The starting design was a 73-residue helical minibinder, modelled against a Clp R domain-containing protein from Actinomycetes. All structures and binding effects described here were computed, not observed in experiments.

Target sequence: MFERFTDPARRAVVVAQEEARGRHADRIGPEHLLLGILRCPGTPGEELLRAAGVGAAEVDHDLARARPDDADALATLGIDLDEVRRAAEESFGPGALDRTGGRRGRWFTGHVPFDRLTKKALELALREAIRLGDRHIGTEHLLLGLLHPGHAASRVLQGRGVTLQGTRRTVAERPGRRAG

Starting binder sequence: DDEFSKEEKEVLASLASEYKKRIKKKPLSPADKIEVLIMLYLAKENNVDEPLKPFSEEEKKEVKKGLKEWFGD

The binder's second helix lay across the target's Phe5, Arg10, Val13, Leu122 and Leu126. Its N-terminal loop and first helix reached the target's Phe2, Arg127 and Ile130, while its fourth helix and tail met Gln17, His111, Phe114 and Lys119. Each mutant was built from the best design so far, called the reference, and compared with it. All edits were in the binder.

## Mutant 1: F71W and G72D

Phe71 packed against the target's Phe114 and Lys119, and the backbone of Gly72 hydrogen-bonded to the target's Arg27. Replacing both was predicted to weaken binding greatly. No reliable bound arrangement emerged, so the cause was uncertain. A bulkier ring might have crowded the site, or the tail might have needed glycine's flexibility.

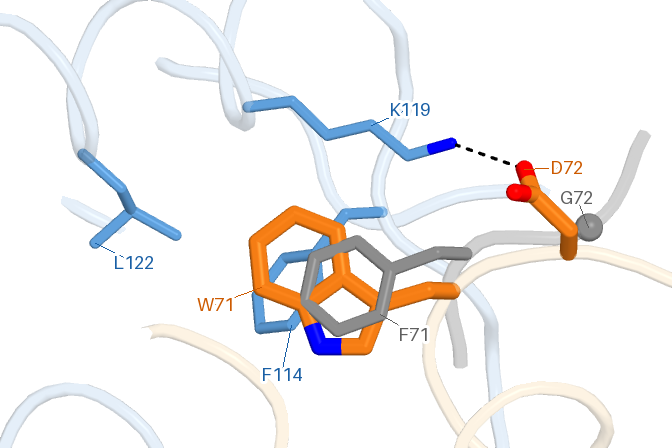
F71W and G72D near the target's Phe114, Lys119 and Leu122, with old side chains gray, new ones orange and target residues blue. In every panel, a dashed line is a polar contact in that particular model; a bond that most other predictions lack is treated as absent in the text.

## Mutant 2: P30Y

Pro30, in the second helix, had no consistent contact with the target. Tyrosine here was predicted to strengthen binding, and this mutant became the reference. The new ring packed against the target's Val14 and Phe108, probably covering a hydrophobic patch beyond proline's reach. The gain came despite the loss of a salt bridge from the binder's Asp2 to the target's Lys120.

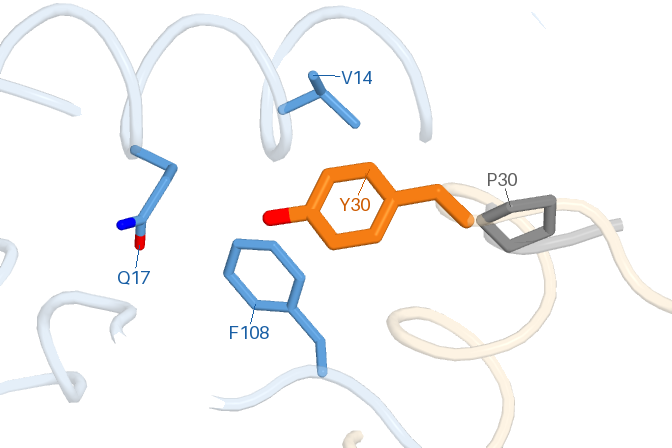
P30Y beside the target's Val14, Gln17 and Phe108.

## Mutant 3: R22L, E35A and N46L

Arg22 lay against the target's Arg4, and Asn46 grazed its Glu123. Glu35 packed on the target's Phe5 and Arg10, hydrogen-bonding to the backbone of the first and forming a salt bridge with the second. A large weakening of binding was predicted. Neither leucine held a contact, and Ala35 kept the packing but lost both polar bonds. Losing the carboxylate was a plausible cause, though three simultaneous edits left this unproven.

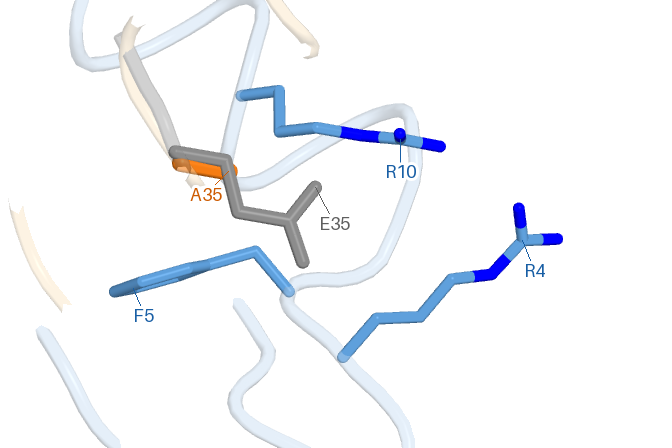
E35A with the target's Arg4, Phe5 and Arg10.

## Mutant 4: W70F

Trp70, in the fourth helix, touched the target's Gln17, Phe108, His111 and Phe114. The edit was predicted to weaken binding. Phenylalanine retained the aromatic neighbours and a backbone hydrogen bond with Phe114, but lost the Gln17 contact and a hydrogen bond to His111. The smaller ring probably filled this broad site less completely.

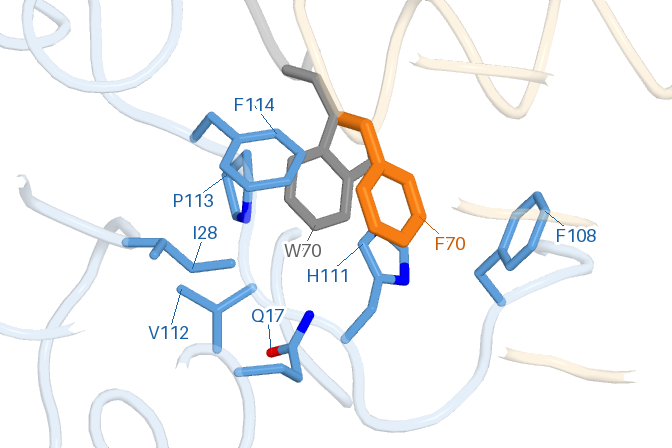
W70F among target residues including Gln17, Phe108, His111 and Phe114.

## Mutant 5: D2P and F4W

In the N-terminal loop, the backbone of Asp2 hydrogen-bonded to the target's Arg127, and Phe4 rested on its Glu123, Leu126 and Arg127. The pair was predicted to strengthen binding, and both edits entered the reference. The new residues kept the same partners. Tryptophan may have buried more surface and proline may have stiffened the loop, but their contributions could not be separated.

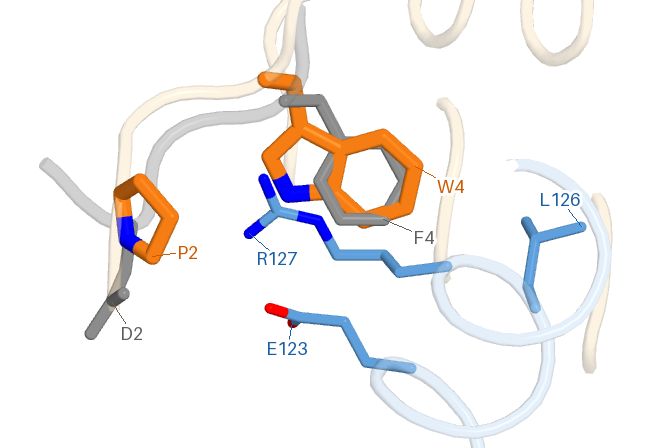
F4W and D2P beside the target's Glu123, Leu126 and Arg127.

## Mutant 6: L15A and L42A

Leu15, in the first helix, touched the target's Phe2, while Leu42, in the second, touched its Glu123 and Leu126. With both shortened, predicted binding weakened. Ala15 still met Phe2, but Ala42 no longer reached Leu126, and nearby packing on the target's Val13 and Phe5 diminished. The two methyl groups probably left hydrophobic space unfilled.

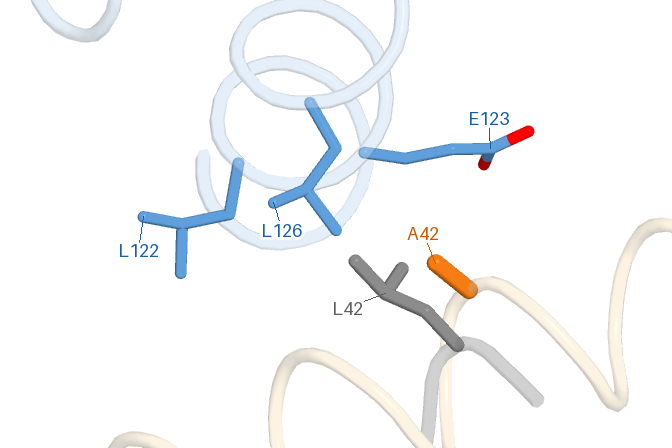
L42A facing the target's Leu122, Glu123 and Leu126.

## Mutant 7: W4F, K33Y and E35T

Trp4 lay on the target's Glu123, Leu126 and Arg127, Lys33 had no regular partner, and Glu35 bonded to the target's Phe5 backbone and Arg10. These edits were predicted to weaken binding sharply. Phe4 kept the same neighbours and Tyr33 found none. Thr35, short and uncharged, lost both polar bonds, as alanine had. This again pointed to Glu35, although the smaller ring at position 4 may have contributed.

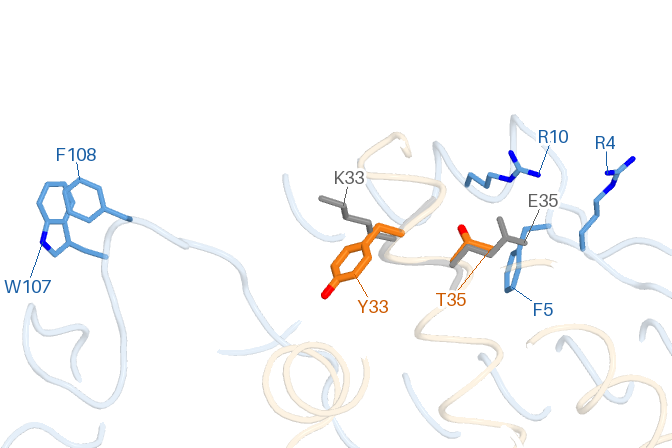
E35T and K33Y with the target's Arg4, Phe5, Arg10, Trp107 and Phe108.

## Mutant 8: V11M

Val11, in the first helix, packed against the target's Phe2 and Ile130. This single edit was predicted to weaken binding greatly. Methionine touched only Ile130, and the binder's Ile38 lost contact with the target's Val13. A longer side chain probably fitted poorly where compact valine had sat, disturbing the packing further along.

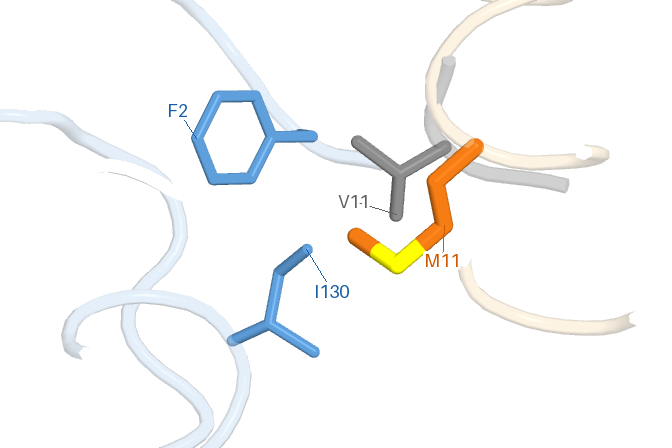
V11M near the target's Phe2 and Ile130.

## Mutant 9: R22E

Arg22, in the first helix, packed on the target's Arg4 and lay near its Arg10, bringing positive charges together. Reversing the charge was predicted to weaken binding. Glu22 only brushed Arg4 and formed no salt bridge. Arginine's packing may have outweighed the repulsion, consistent with leucine also losing that contact in mutant 3.

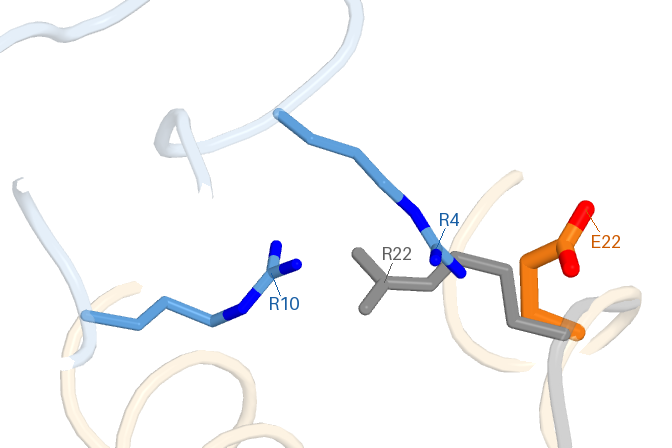
R22E with the target's Arg4 and Arg10.

## Mutant 10: P27K

Pro27, in the loop before the second helix, made no lasting target contact. Lysine left predicted binding essentially unchanged and was not kept. It too stayed clear of the target, which probably explained the tolerance. A new salt bridge elsewhere, from the binder's Glu18 to the target's Arg4, brought no net benefit.

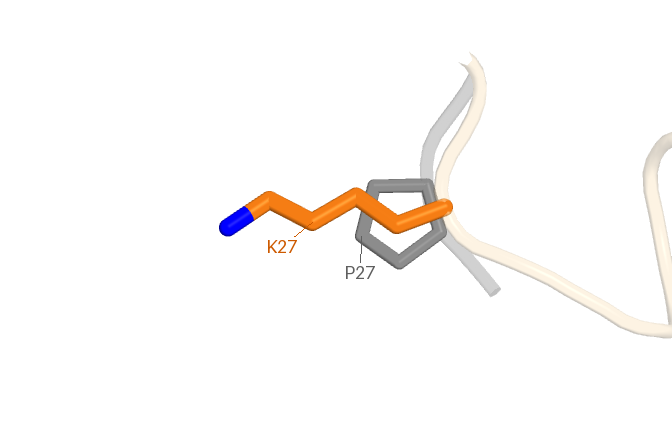
P27K, with no target residue close enough to be drawn.

## Mutant 11: K33L and I38V

Lys33 had no steady partner, whereas Ile38, in the middle of the second helix, touched the target's Phe5, Val13, Phe114 and Leu122. Binding was predicted to be much weaker. Leu33 merely skimmed the target's Arg106, and Val38 lost Phe5 and Val13. Removing one methyl group may have loosened this hydrophobic cluster, though K33L could have shared the cost.

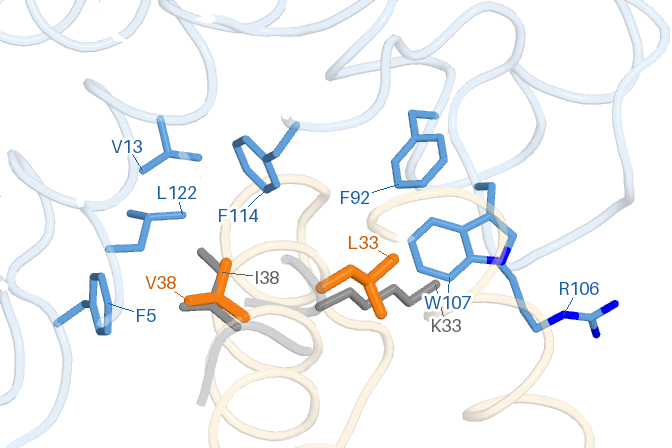
I38V and K33L with target residues including Phe5, Val13, Arg106, Phe114 and Leu122.

## Mutant 12: V11L and E35D

Val11 contacted the target's Phe2 and Ile130, and Glu35 linked its Phe5 backbone and Arg10. The two conservative edits were predicted to weaken binding substantially. Leucine, like methionine, lost Phe2. Aspartate kept the Arg10 salt bridge but not the backbone hydrogen bond, which all three replacements of Glu35 had now lost. Glutamate's reach therefore seemed important, although V11L alone might have explained this result.

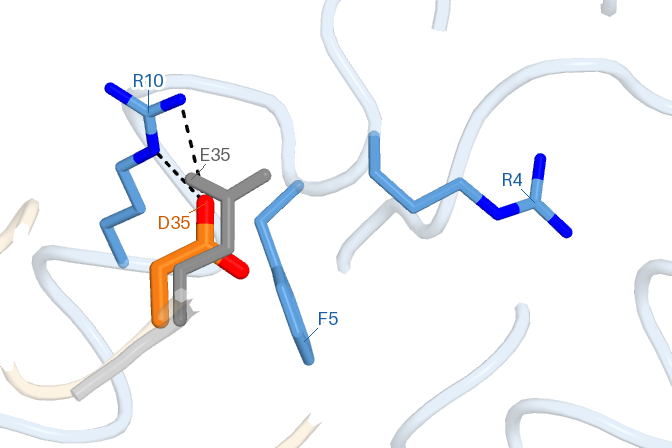
E35D near the target's Arg4, Phe5 and Arg10.

## Mutant 13: L15E and D32S

Leu15 packed on the target's Phe2, and Asp32, in the second helix, formed a salt bridge with its Arg10. The prediction was for weaker binding. Glu15 left Phe2 to pair with the target's Arg4, while Ser32 scarcely reached Arg10. The binder's Met39 also lost the target's Phe5 and Ile137. The new salt bridge apparently did not repay these losses.

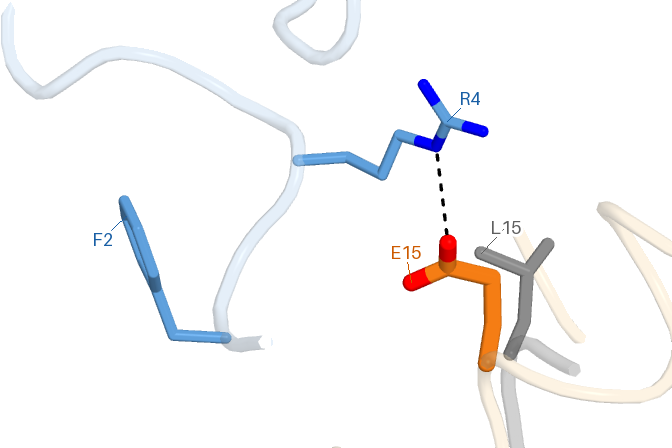
L15E beside the target's Phe2 and Arg4.

## Mutant 14: Y41V and F71W

Both Tyr41 and Phe71 packed on the target's Lys119. Phe71 also touched its Phe114 and made a backbone hydrogen bond to Lys119. Changing both was predicted to weaken binding severely. Val41 fell out of contact, and Trp71 kept its packing but lost the hydrogen bond. Either edit could have disrupted the aromatic cover over the lysine's long side chain.

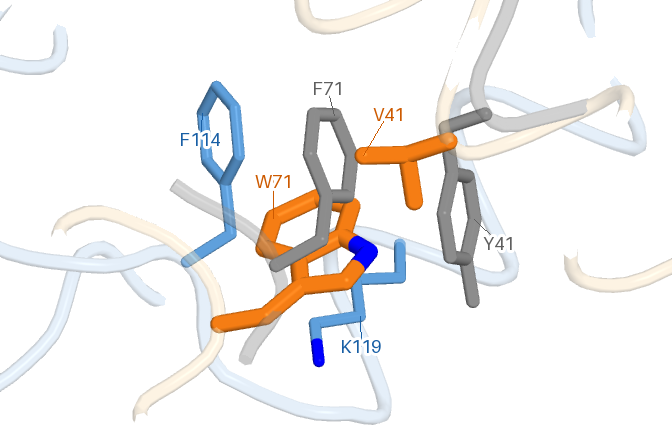
F71W and Y41V around the target's Phe114 and Lys119.

## Mutant 15: E7K and M39V

Glu7, in the first helix, had no stable target contact. Met39, in the second, reached the target's Phe2, Phe5, Leu126 and Ile137. This mutant was predicted to bind more weakly. Lys7 found no partner, and Val39 retained only a marginal contact with Phe5. Methionine's length and flexibility probably suited this hydrophobic hollow, although the charge reversal was not tested separately.

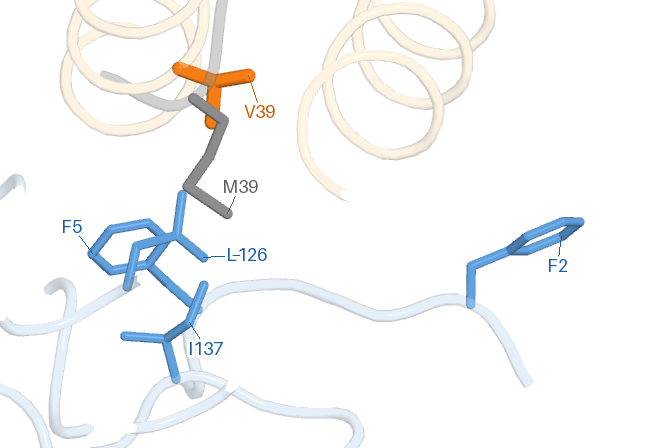
M39V among the target's Phe2, Phe5, Leu126 and Ile137.

## Mutant 16: E62Q and F71Y

Glu62, in the fourth helix, made no regular contact, while Phe71 sat against the target's Phe114 and Lys119. Predicted binding weakened greatly. The complex could not be modelled with confidence, so no contacts were available to explain the result. A poor fit for tyrosine's hydroxyl was one possibility.

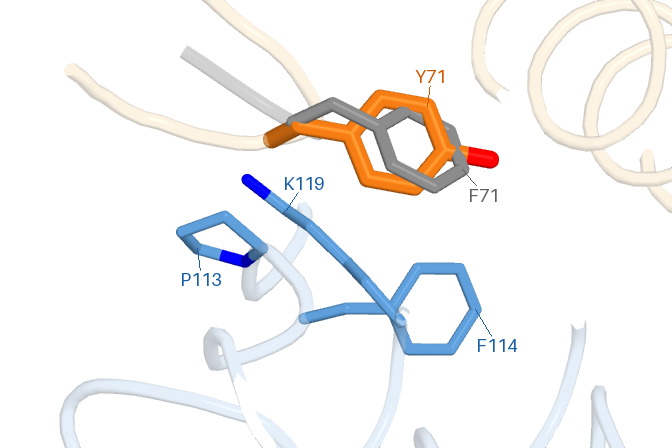
F71Y near the target's Pro113, Phe114 and Lys119.

## Mutant 17: L37Y and F71L

Leu37, in the second helix, had no consistent target partner, and Phe71 packed on the target's Phe114 and Lys119. Together the edits were predicted to weaken binding greatly. Tyr37 gained nothing and Leu71 kept the old contacts, but the neighbouring Trp70 lost its packing on the target's Gln17 and its hydrogen bond to His111. Phenylalanine may have helped seat this end of the binder, though it was never replaced on its own.

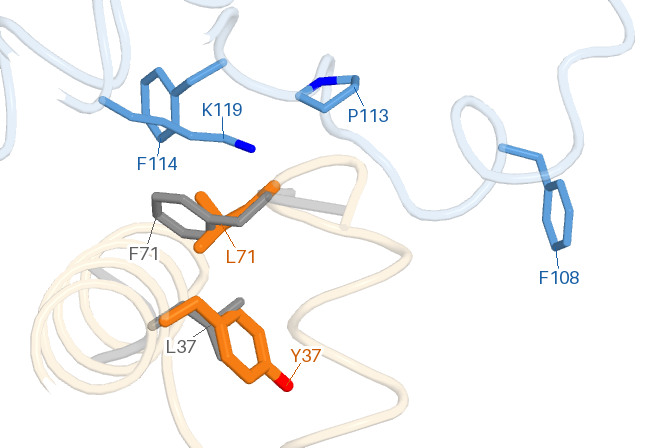
F71L and L37Y with the target's Phe108, Pro113, Phe114 and Lys119.

## Mutant 18: D32E, N46Q and E69I

Asp32 formed a salt bridge with the target's Arg10, Asn46 lightly touched its Glu123, and the backbone of Glu69 hydrogen-bonded to its His111. The three edits were predicted to strengthen binding greatly, and all entered the reference. Glu32 packed on Arg10 without the salt bridge, and Gln46 made no steady contact. Ile69 packed on the target's Phe108 and His111, while the binder's Tyr30 gained packing and a hydrogen bond with His111. Better cover of this aromatic patch probably outweighed the lost polar bonds, including that of Trp70 to His111, but no edit could be credited alone.

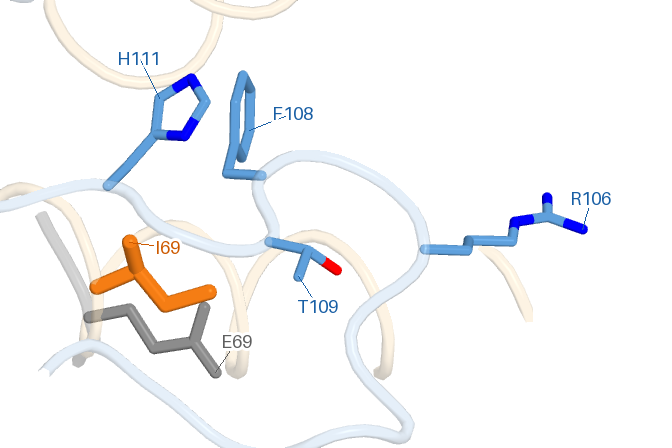
E69I beside the target's Arg106, Phe108, Thr109 and His111.

## The final design

Mutant 18 was the best overall, carrying D2P, F4W, P30Y, D32E, N46Q and E69I. Its interface was modelled with confidence, and it was predicted to bind much more strongly than the starting design.

Final binder sequence: DPEWSKEEKEVLASLASEYKKRIKKKPLSYAEKIEVLIMLYLAKEQNVDEPLKPFSEEEKKEVKKGLKIWFGD

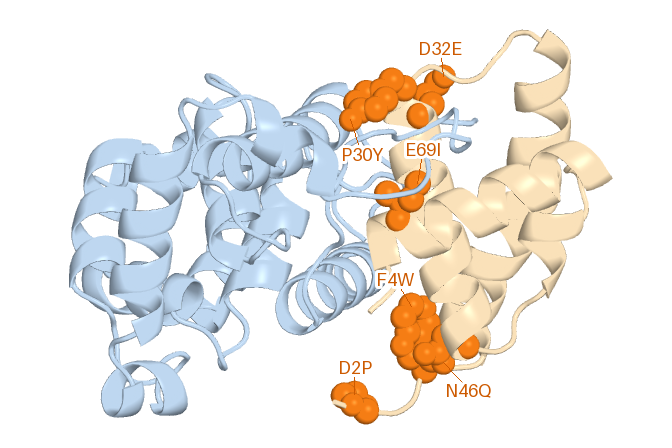
The final complex, with the target pale blue, the binder pale orange and side chains that differ from the start as orange spheres.

The predictions favored a binder that filled the target's hydrophobic surface with closely matched side chains. In the centre, binder residues Ile38, Met39 and Leu42 covered the target's Phe5, Val13, Leu122, Leu126 and Ile137. Around the target's Phe108, His111 and Phe114, the preferred residues were tyrosine at binder position 30, isoleucine at 69, tryptophan at 70 and phenylalanine at 71, with Tyr41 alongside on the target's Lys119. At the other end, the favored combination placed tryptophan at position 4 over the target's Leu126 and Arg127, proline at 2, and compact valine at 11 against its Ile130. Glutamate at 35 seemed the key polar residue, long enough to reach both the target's Phe5 backbone and Arg10.

The predictions argued against shortening the central hydrophobic residues, enlarging Val11, shrinking Trp70, or replacing Glu35 or Phe71, although only the Val11 and Trp70 preferences rested on single edits. They also discouraged giving up packing at binder positions 15 and 22 for an acidic residue, even beside the target's arginines.